# Shaping a minibinder against a Geothrix Hpt domain

The target is an Hpt domain-containing protein from Geothrix, possibly just one domain of it. Its site is mostly helical, combining leucines, charged residues and a short loop.

Target sequence: MNELPILDPRPLRDLLELGASPALVQELIVLFQEDVPTRMALLRAALAAGDGPQTRMEAHQLKGALSNMGLARFAELASRIEACVLADQLERAPALAEGLPAVYDEALQALQQAYPQT

Starting 75-residue minibinder: GNERIRRILENGLREAEEAFEEDGDYEAAREIIERLMDELKEELANMTEEDKEAASDVLDKVVKLSFKINREESQ

The two are predicted to dock like this:
């Protein structure tokens, strides 16, 4: 399960190699901090309501955003939550969701270490 | 510097913005951006640093649009 890195450097490195500005990476980290906690809250609210379709939608969107930044372990957790809904096993998702706050903290820390503010 | 890479990105960005903003077609807009990024990756071996510098601001806009599409699709 934990073989995936918290931060796979390839997605952001590929952008920089293509010519994206270093300032863009800082902008993306800000967007991550602004957007991901809100999505996690929506996901947890959907789970609390027993709303499978909404749970799937929020998990799917979270997975996409996280993958684009190379946050592989965090994206995998979101993917597993989505898979619970697709397998008609929503009752398994809350235990997985309990891991979201810790993996968020680890992801943010990894991003800040890899791309320190200047 | 060479403006070919910049023009490729500008044309693709315009097409994706039209799909997203005018048509409300998030899937089409995403597909346009994916195709654009694949094309850019194919050009990477032939891009000079001057090409990259000339296109950098447009590339940043393409990446930001990709994030905006994901954001709006969920809301």
């Amino acid at each position: 399960m934990n073989e995936l890195p918290i931060l796979d450097p390839r997605p952001l490195r590929d952008l920089l190699e293509l010519g994206a500005s270093p300032a863009l990476v800082q902008e993306l980290i800000v967007l991550f901090q602004e957007d991901v906690p809100t999505r996690m809250a929506l996901l947890r609210a959907a789970l609390a309501a027993g709303d499978g379709p909404q749970t799937r939608m929020e998990a799917h969107q979270l997975k996409g955003a996280l993958s684009n930044m190379g946050l592989a372990r965090f994206a995998e957790l979101a993917s597993r939550i989505e898979a619970c809904v697709l397998a008609d096993q929503l009752e398994r998702a809350p235990a997985l969701a309990e891991g979201l706050p810790a993996v968020y903290d680890e992801a943010l820390q990894a991003l800040q270490q890899a791309y320190p503010q200047t | 510097g060479n403006e070919r890479i910049r023009r490729i990105l500008e044309n693709g960005l315009r097409e994706a913005e039209e799909a997203f903003e005018e048509d409300g077609d998030y899937e089409a807009a995403r597909e346009i951006i994916e195709r654009l990024m694949d094309e850019l990756k194919e050009e990477l071996a032939n891009m000079t640093e001057e090409d990259k510098e000339a296109a950098s601001d447009v590339l940043d806009k393409v990446v930001k649009l990709s994030f905006k599409i994901n954001r709006e699709e969920s809301q």

All structures and binding effects here come from calculation, not experiment. Each variant is made from the template, the best design so far, and every replacement is in the binder.

## Variant 1

Problem: K41 rests on target L18, D60 hydrogen-bonds to target S21, and N70 grazes target Q61. What do K41T, D60E and N70E do?

Solution: Predicted affinity falls. E60 keeps the hydrogen bonds and E70 reaches target G64 and A65, but T41 nearly loses target L18, which may outweigh that gain.

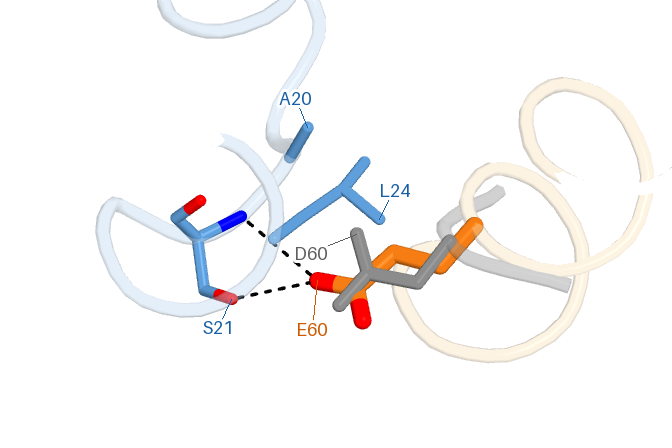
D60E beside target A20, S21 and L24, with the old side chain gray, the new one orange and target residues blue. Throughout, dashed lines are the polar contacts of just the one model drawn; the text counts only contacts that most of the models share.

## Variant 2

Problem: L44 and L59 cover target L18, D60 bonds to target S21, and R71 pairs with target D35. How do L44V, L59N, D60V and R71Q fare?

Solution: They are predicted to diminish binding greatly, and no reliable pose emerges. Shrinking one leucine, making another polar and removing two charges probably undermines several contacts at once.

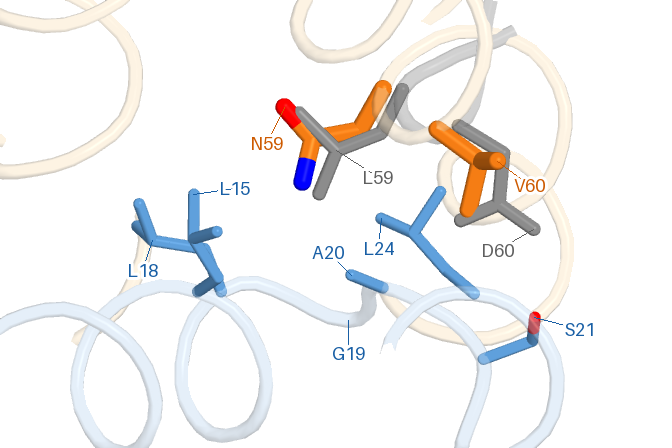
L59N and D60V, drawn on the template's pose near target L18, G19, A20 and S21.

## Variant 3

Problem: L44, K52 and L59 surround target L18, while D60 meets target S21. What follows from L44Y, K52R, L59D and D60N?

Solution: Predicted affinity is far lower, with the binder's placement uncertain. Burying aspartate against a leucine is a plausible cost, though its effect is not isolated.

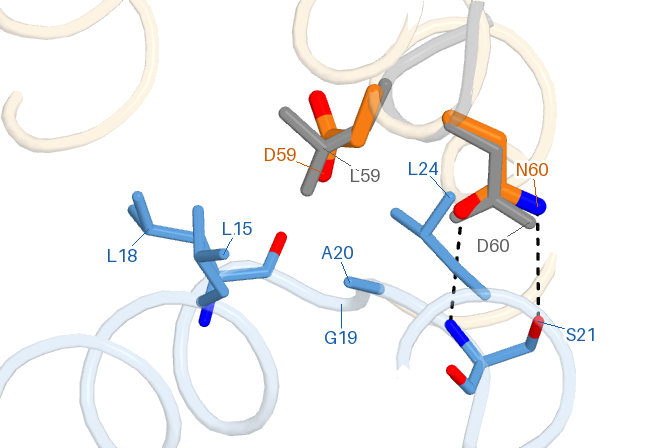
D60N and L59D with target L18, G19, A20 and S21.

## Variant 4

Problem: K64 forms a salt bridge with target E27, while N70 and E73 skim target Q61. What about K64A, N70Q and E73S?

Solution: The calculation disfavors them. Q70 settles against target G64 and A65, but S73 makes no lasting contact and A64 gives up the salt bridge, perhaps the greater loss.

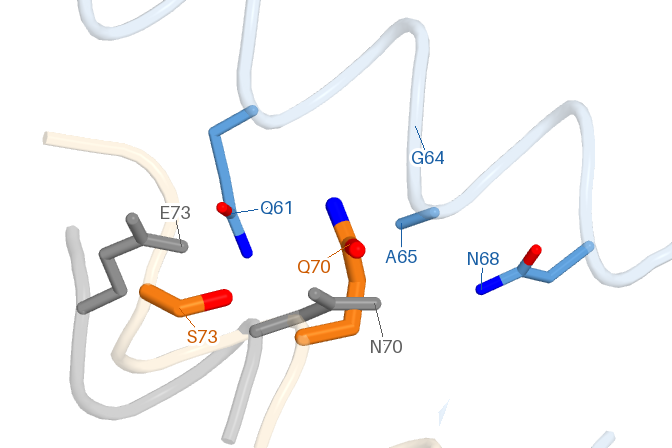
N70Q and E73S with target Q61, G64, A65 and N68.

## Variant 5

Problem: L40, L44 and K52 touch target L18, and D60 bonds to target S21. What happens with L40Q, L44M, K52W and D60F?

Solution: Predicted affinity falls sharply, leaving no dependable pose. Phenylalanine cannot supply aspartate's hydrogen bonds, and the new aromatic rings may crowd the target loop.

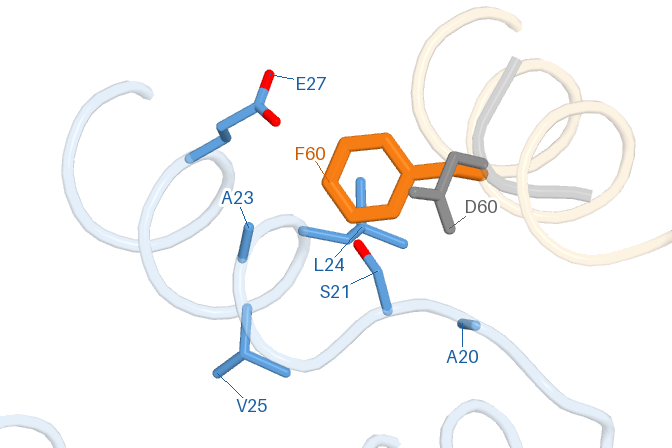
D60F, placed on the template's pose near target A20, S21 and L24.

## Variant 6

Problem: L59 and D60 line the target loop, while K64 and R71 pair with target E27 and D35. How do L59F, D60S, K64E and R71K compare?

Solution: They are strongly disfavored by the calculation, which finds no convincing arrangement. Repulsion between E64 and target E27 could compound a poorer fit at the loop.

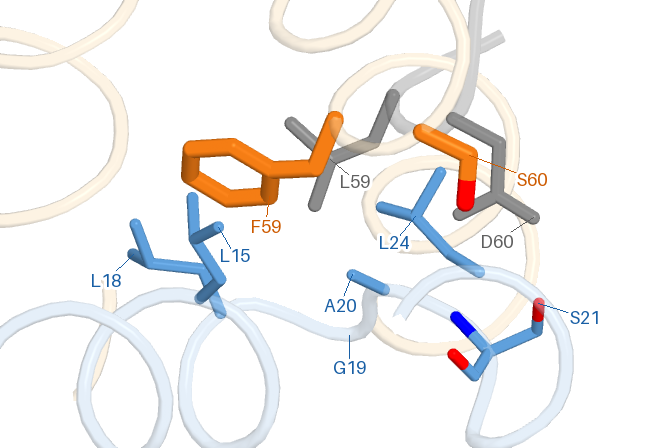
L59F and D60S, overlaid on the template's pose near target L18, A20 and S21.

## Variant 7

Problem: M37 brushes target L15, N70 and E73 brush target Q61, and S74 hydrogen-bonds to target R39. What do M37F, N70I, E73N and S74Y bring?

Solution: Predicted affinity is much lower. F37 meets target L15, I70 target G64 and A65, and N73 target M57. These additions apparently cannot offset losing the bond to target R39 and K41's contact with target L18.

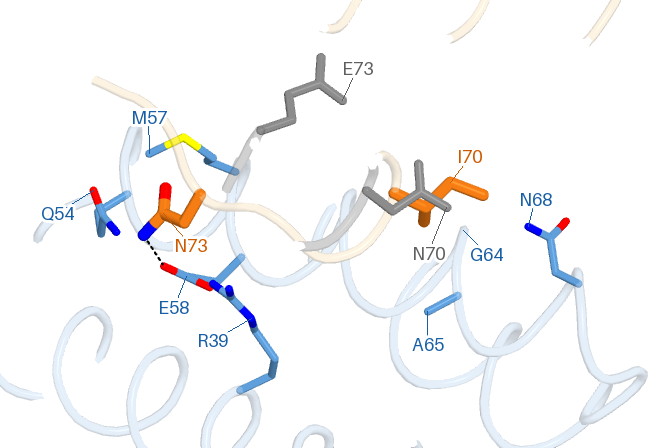
N70I and E73N with target M57, G64 and A65.

## Variant 8

Problem: D60 bonds to target S21, F67 lies against target L28, R71 pairs with target D35, and E73 grazes target Q61. What comes of D60K, F67M, R71K and E73A?

Solution: The set is predicted to diminish binding severely, and its pose is unresolved. One suspect is K60, whose side chain cannot accept hydrogen bonds from target S21.

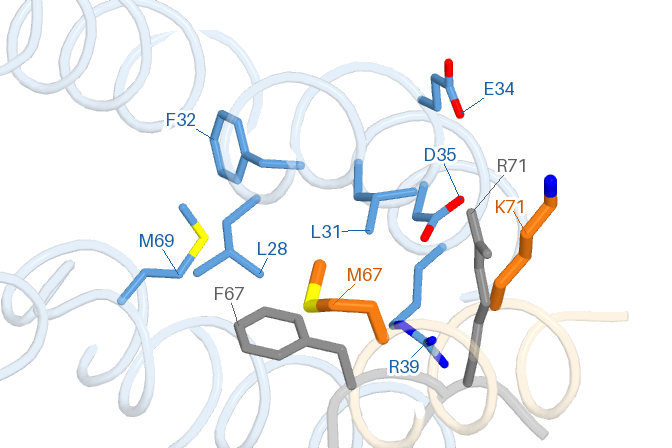
F67M and R71K with target L28, D35 and M69.

## Variant 9

Problem: K52 bonds to the backbone of target E17, S66 skims target N68, and F67 covers target L28 and M69. How do K52S, S66E and F67R perform?

Solution: Predicted affinity drops steeply, without a trustworthy pose. Serine may be too short for the backbone bond, and arginine puts charge against a hydrophobic patch.

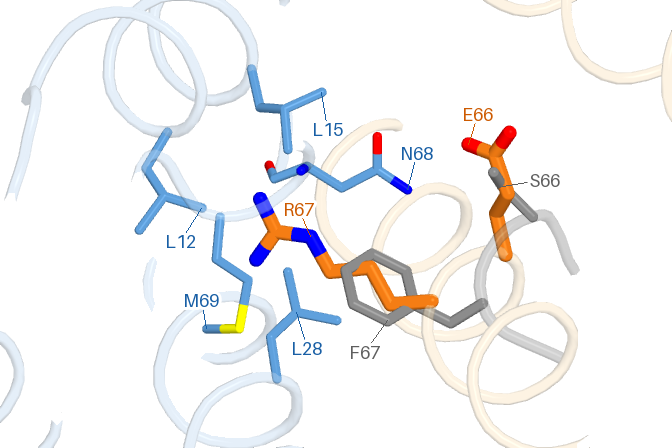
F67R and S66E, set on the template's pose near target L28, N68 and M69.

## Variant 10

Problem: L13 has no stable target contact, L44 touches target L18, K64 pairs with target E27, and N70 grazes target Q61. What about L13Y, L44K, K64R and N70E?

Solution: Predicted affinity rises, and this becomes the template. K44 still touches target L18 and adds a salt bridge to target E17, while R64 keeps its bridge and also lies along target E27. Y13 and E70 make little or no contact, so the two basic residues likely explain the gain.

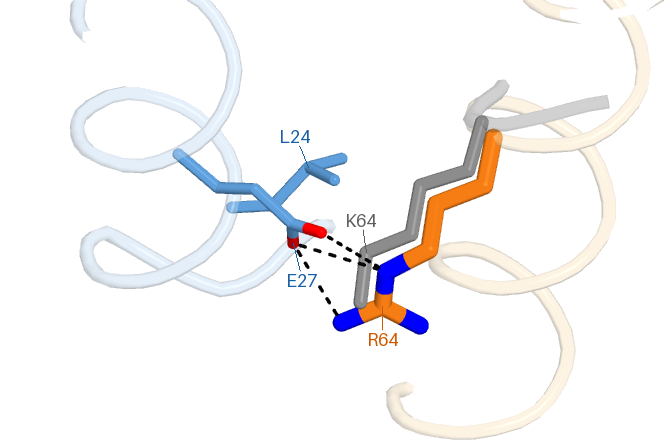
K64R with target L24 and E27.

## Variant 11

Problem: L40 touches target L18, K44 pairs with target E17, and S74 rests on target Q61. What follows from L40F, K44L and S74M?

Solution: Predicted affinity is lower. F40 and L44 both contact target L18 and M74 reaches target M57, but the salt bridge disappears. This again suggests that charge matters at binder position 44.

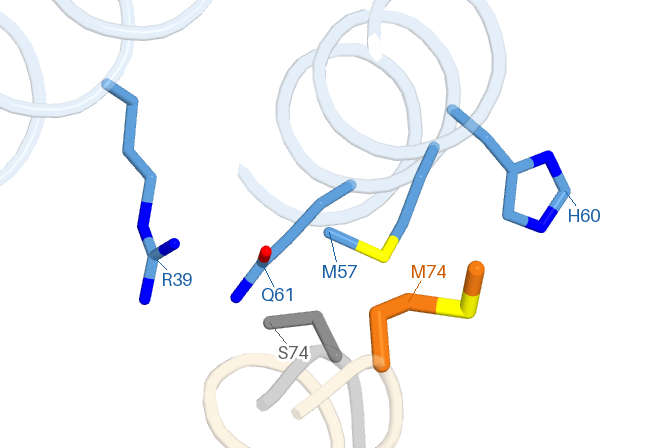
S74M with target R39, M57, H60 and Q61.

## Variant 12

Problem: G1 and S66 lack steady target contacts, while F67 covers target L28 and M69. What do G1S, S66R and F67A do?

Solution: They are predicted to boost binding and are carried forward. S1 stays free and A67 only brushes the target, but R66 meets target N68, E70 reaches target A65, and R71 adds a salt bridge to target E34. Removing the ring may let the helix settle better, although R66 could equally be responsible.

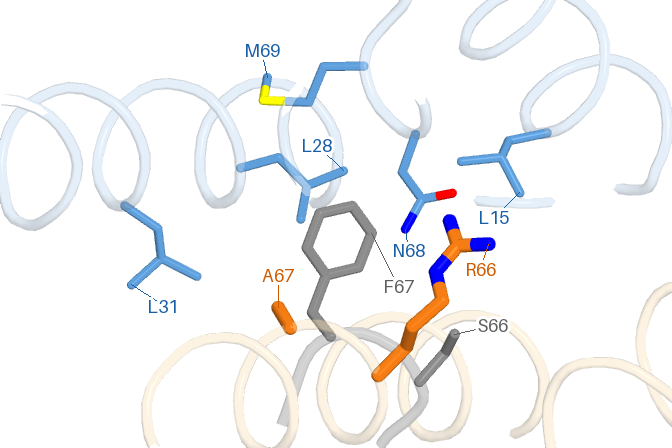
F67A and S66R with target L28, L31, N68 and M69.

## Variant 13

Problem: M47 grazes target L18, K52 and D60 hydrogen-bond to target E17 and S21, and R66 touches target N68. How do M47A, K52L, D60T and R66K fare?

Solution: The calculation heavily disfavors them. L52 and T60 still touch target L18 and L24, but their hydrogen bonds vanish, a likely cause. A47 and K66 also lose contact, wholly or partly.

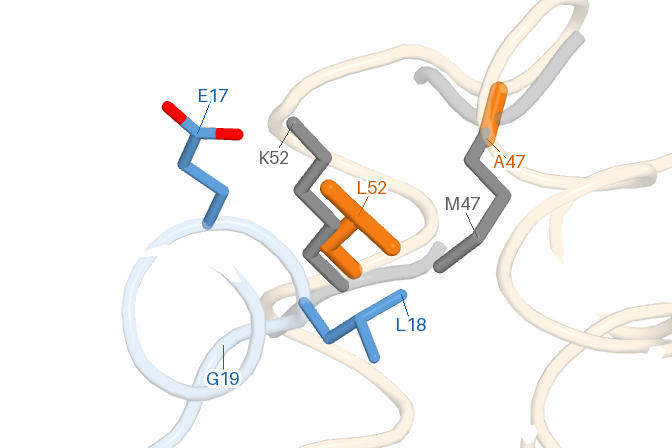
K52L and M47A with target E17, L18 and G19.

## Variant 14

Problem: R30 and K41 have no lasting target contact in this template, M37 skims target L15, and D60 bonds to target S21. What happens with R30K, M37L, K41T and D60E?

Solution: Predicted affinity is higher, and all four enter the template. T41 touches target D14, E60 keeps the bonds and adds target A20, and K30 and L37 make little or no contact. Elsewhere, R66 hydrogen-bonds to target N68 and E73 pairs with target R39. K41T and D60E also appear in the disfavored first variant, so context seems to matter: here K41 has no packing to lose.

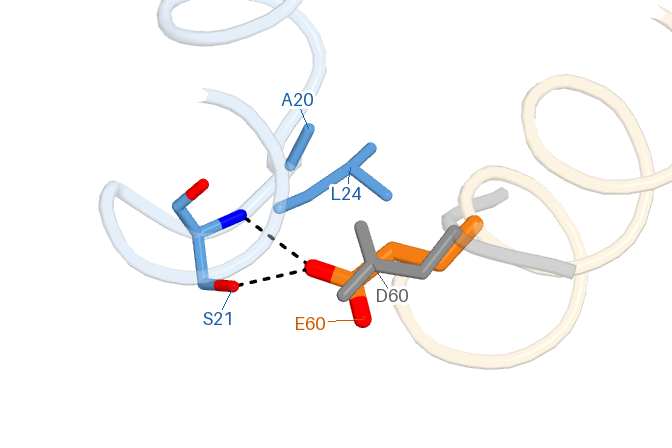
D60E with target A20, S21 and L24.

## Variant 15

Problem: K52, S56 and E60 hydrogen-bond to the backbone of target E17, G19 and S21, respectively. What comes of K52I, S56N and E60K?

Solution: Predicted affinity falls a long way, and the binder cannot be placed reliably. Disrupting this row of bonds probably removes its anchor on the loop.

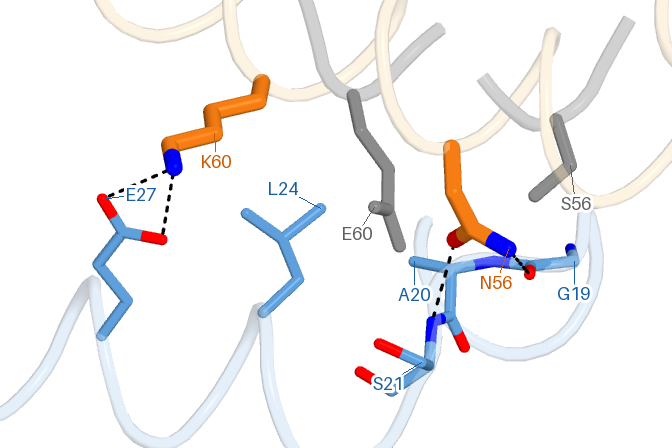
E60K and S56N with target G19, A20 and S21.

## Variant 16

Problem: S56 bonds to target G19, R64 pairs with target E27, E70 bonds to target N68, and S74 touches target R39. What about S56Q, R64G, E70I and S74E?

Solution: They are predicted to diminish binding. The pose shifts, with Q56 keeping its bond and I70 moving to target L31 and D35. G64 loses the salt bridge, and E74 bonds to target T38 but sits near the like-charged target D35. The lost bridge and the repulsion may both contribute.

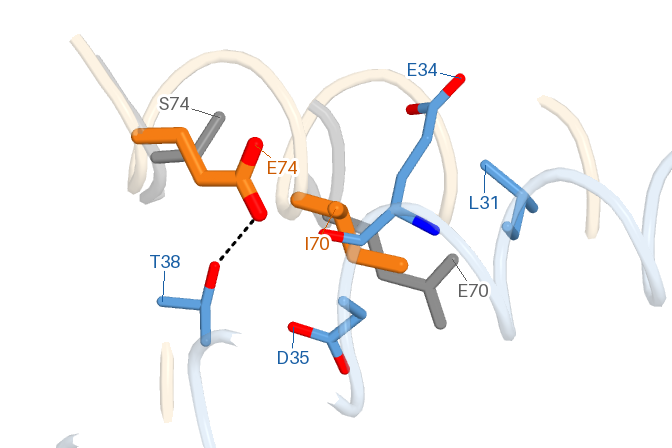
E70I and S74E near target L31, D35 and T38, with the template overlaid on the variant's pose.

## What does this target want from a binder?

The best design is variant 14, with far higher predicted affinity than the start. It carries G1S, L13Y, R30K, M37L, K41T, L44K, D60E, K64R, S66R, F67A and N70E.

Final sequence: SNERIRRILENGYREAEEAFEEDGDYEAAKEIIERLLDELTEEKANMTEEDKEAASDVLEKVVRLRAKIEREESQ

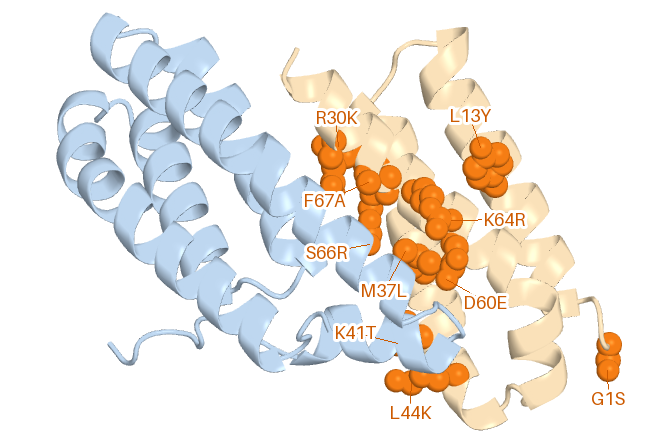
The final complex, with the target pale blue, the binder pale orange and side chains that differ from the start as orange spheres.

The predictions favor a hydrophobic center, with binder L40 and L59 against target L18, and binder V63 against target L15, L24 and L28. Beside it, they favor hydrogen bonds to the target backbone from binder K52, S56 and an acidic residue at position 60.

Around the edge, they favor complementary charges: K44 for target D14 and E17, R64 for target E27, R71 for target E34 and D35, and E73 for target R39. Binder R66 and E70 offer polar partners to target N68, and alanine suffices at position 67 alongside R66.

The calculation disfavors every variant that replaces binder K52 or L59, or removes the acid at 60 or the positive charge at 64. Those replacements always come with others, so the case for avoiding each one is an inference.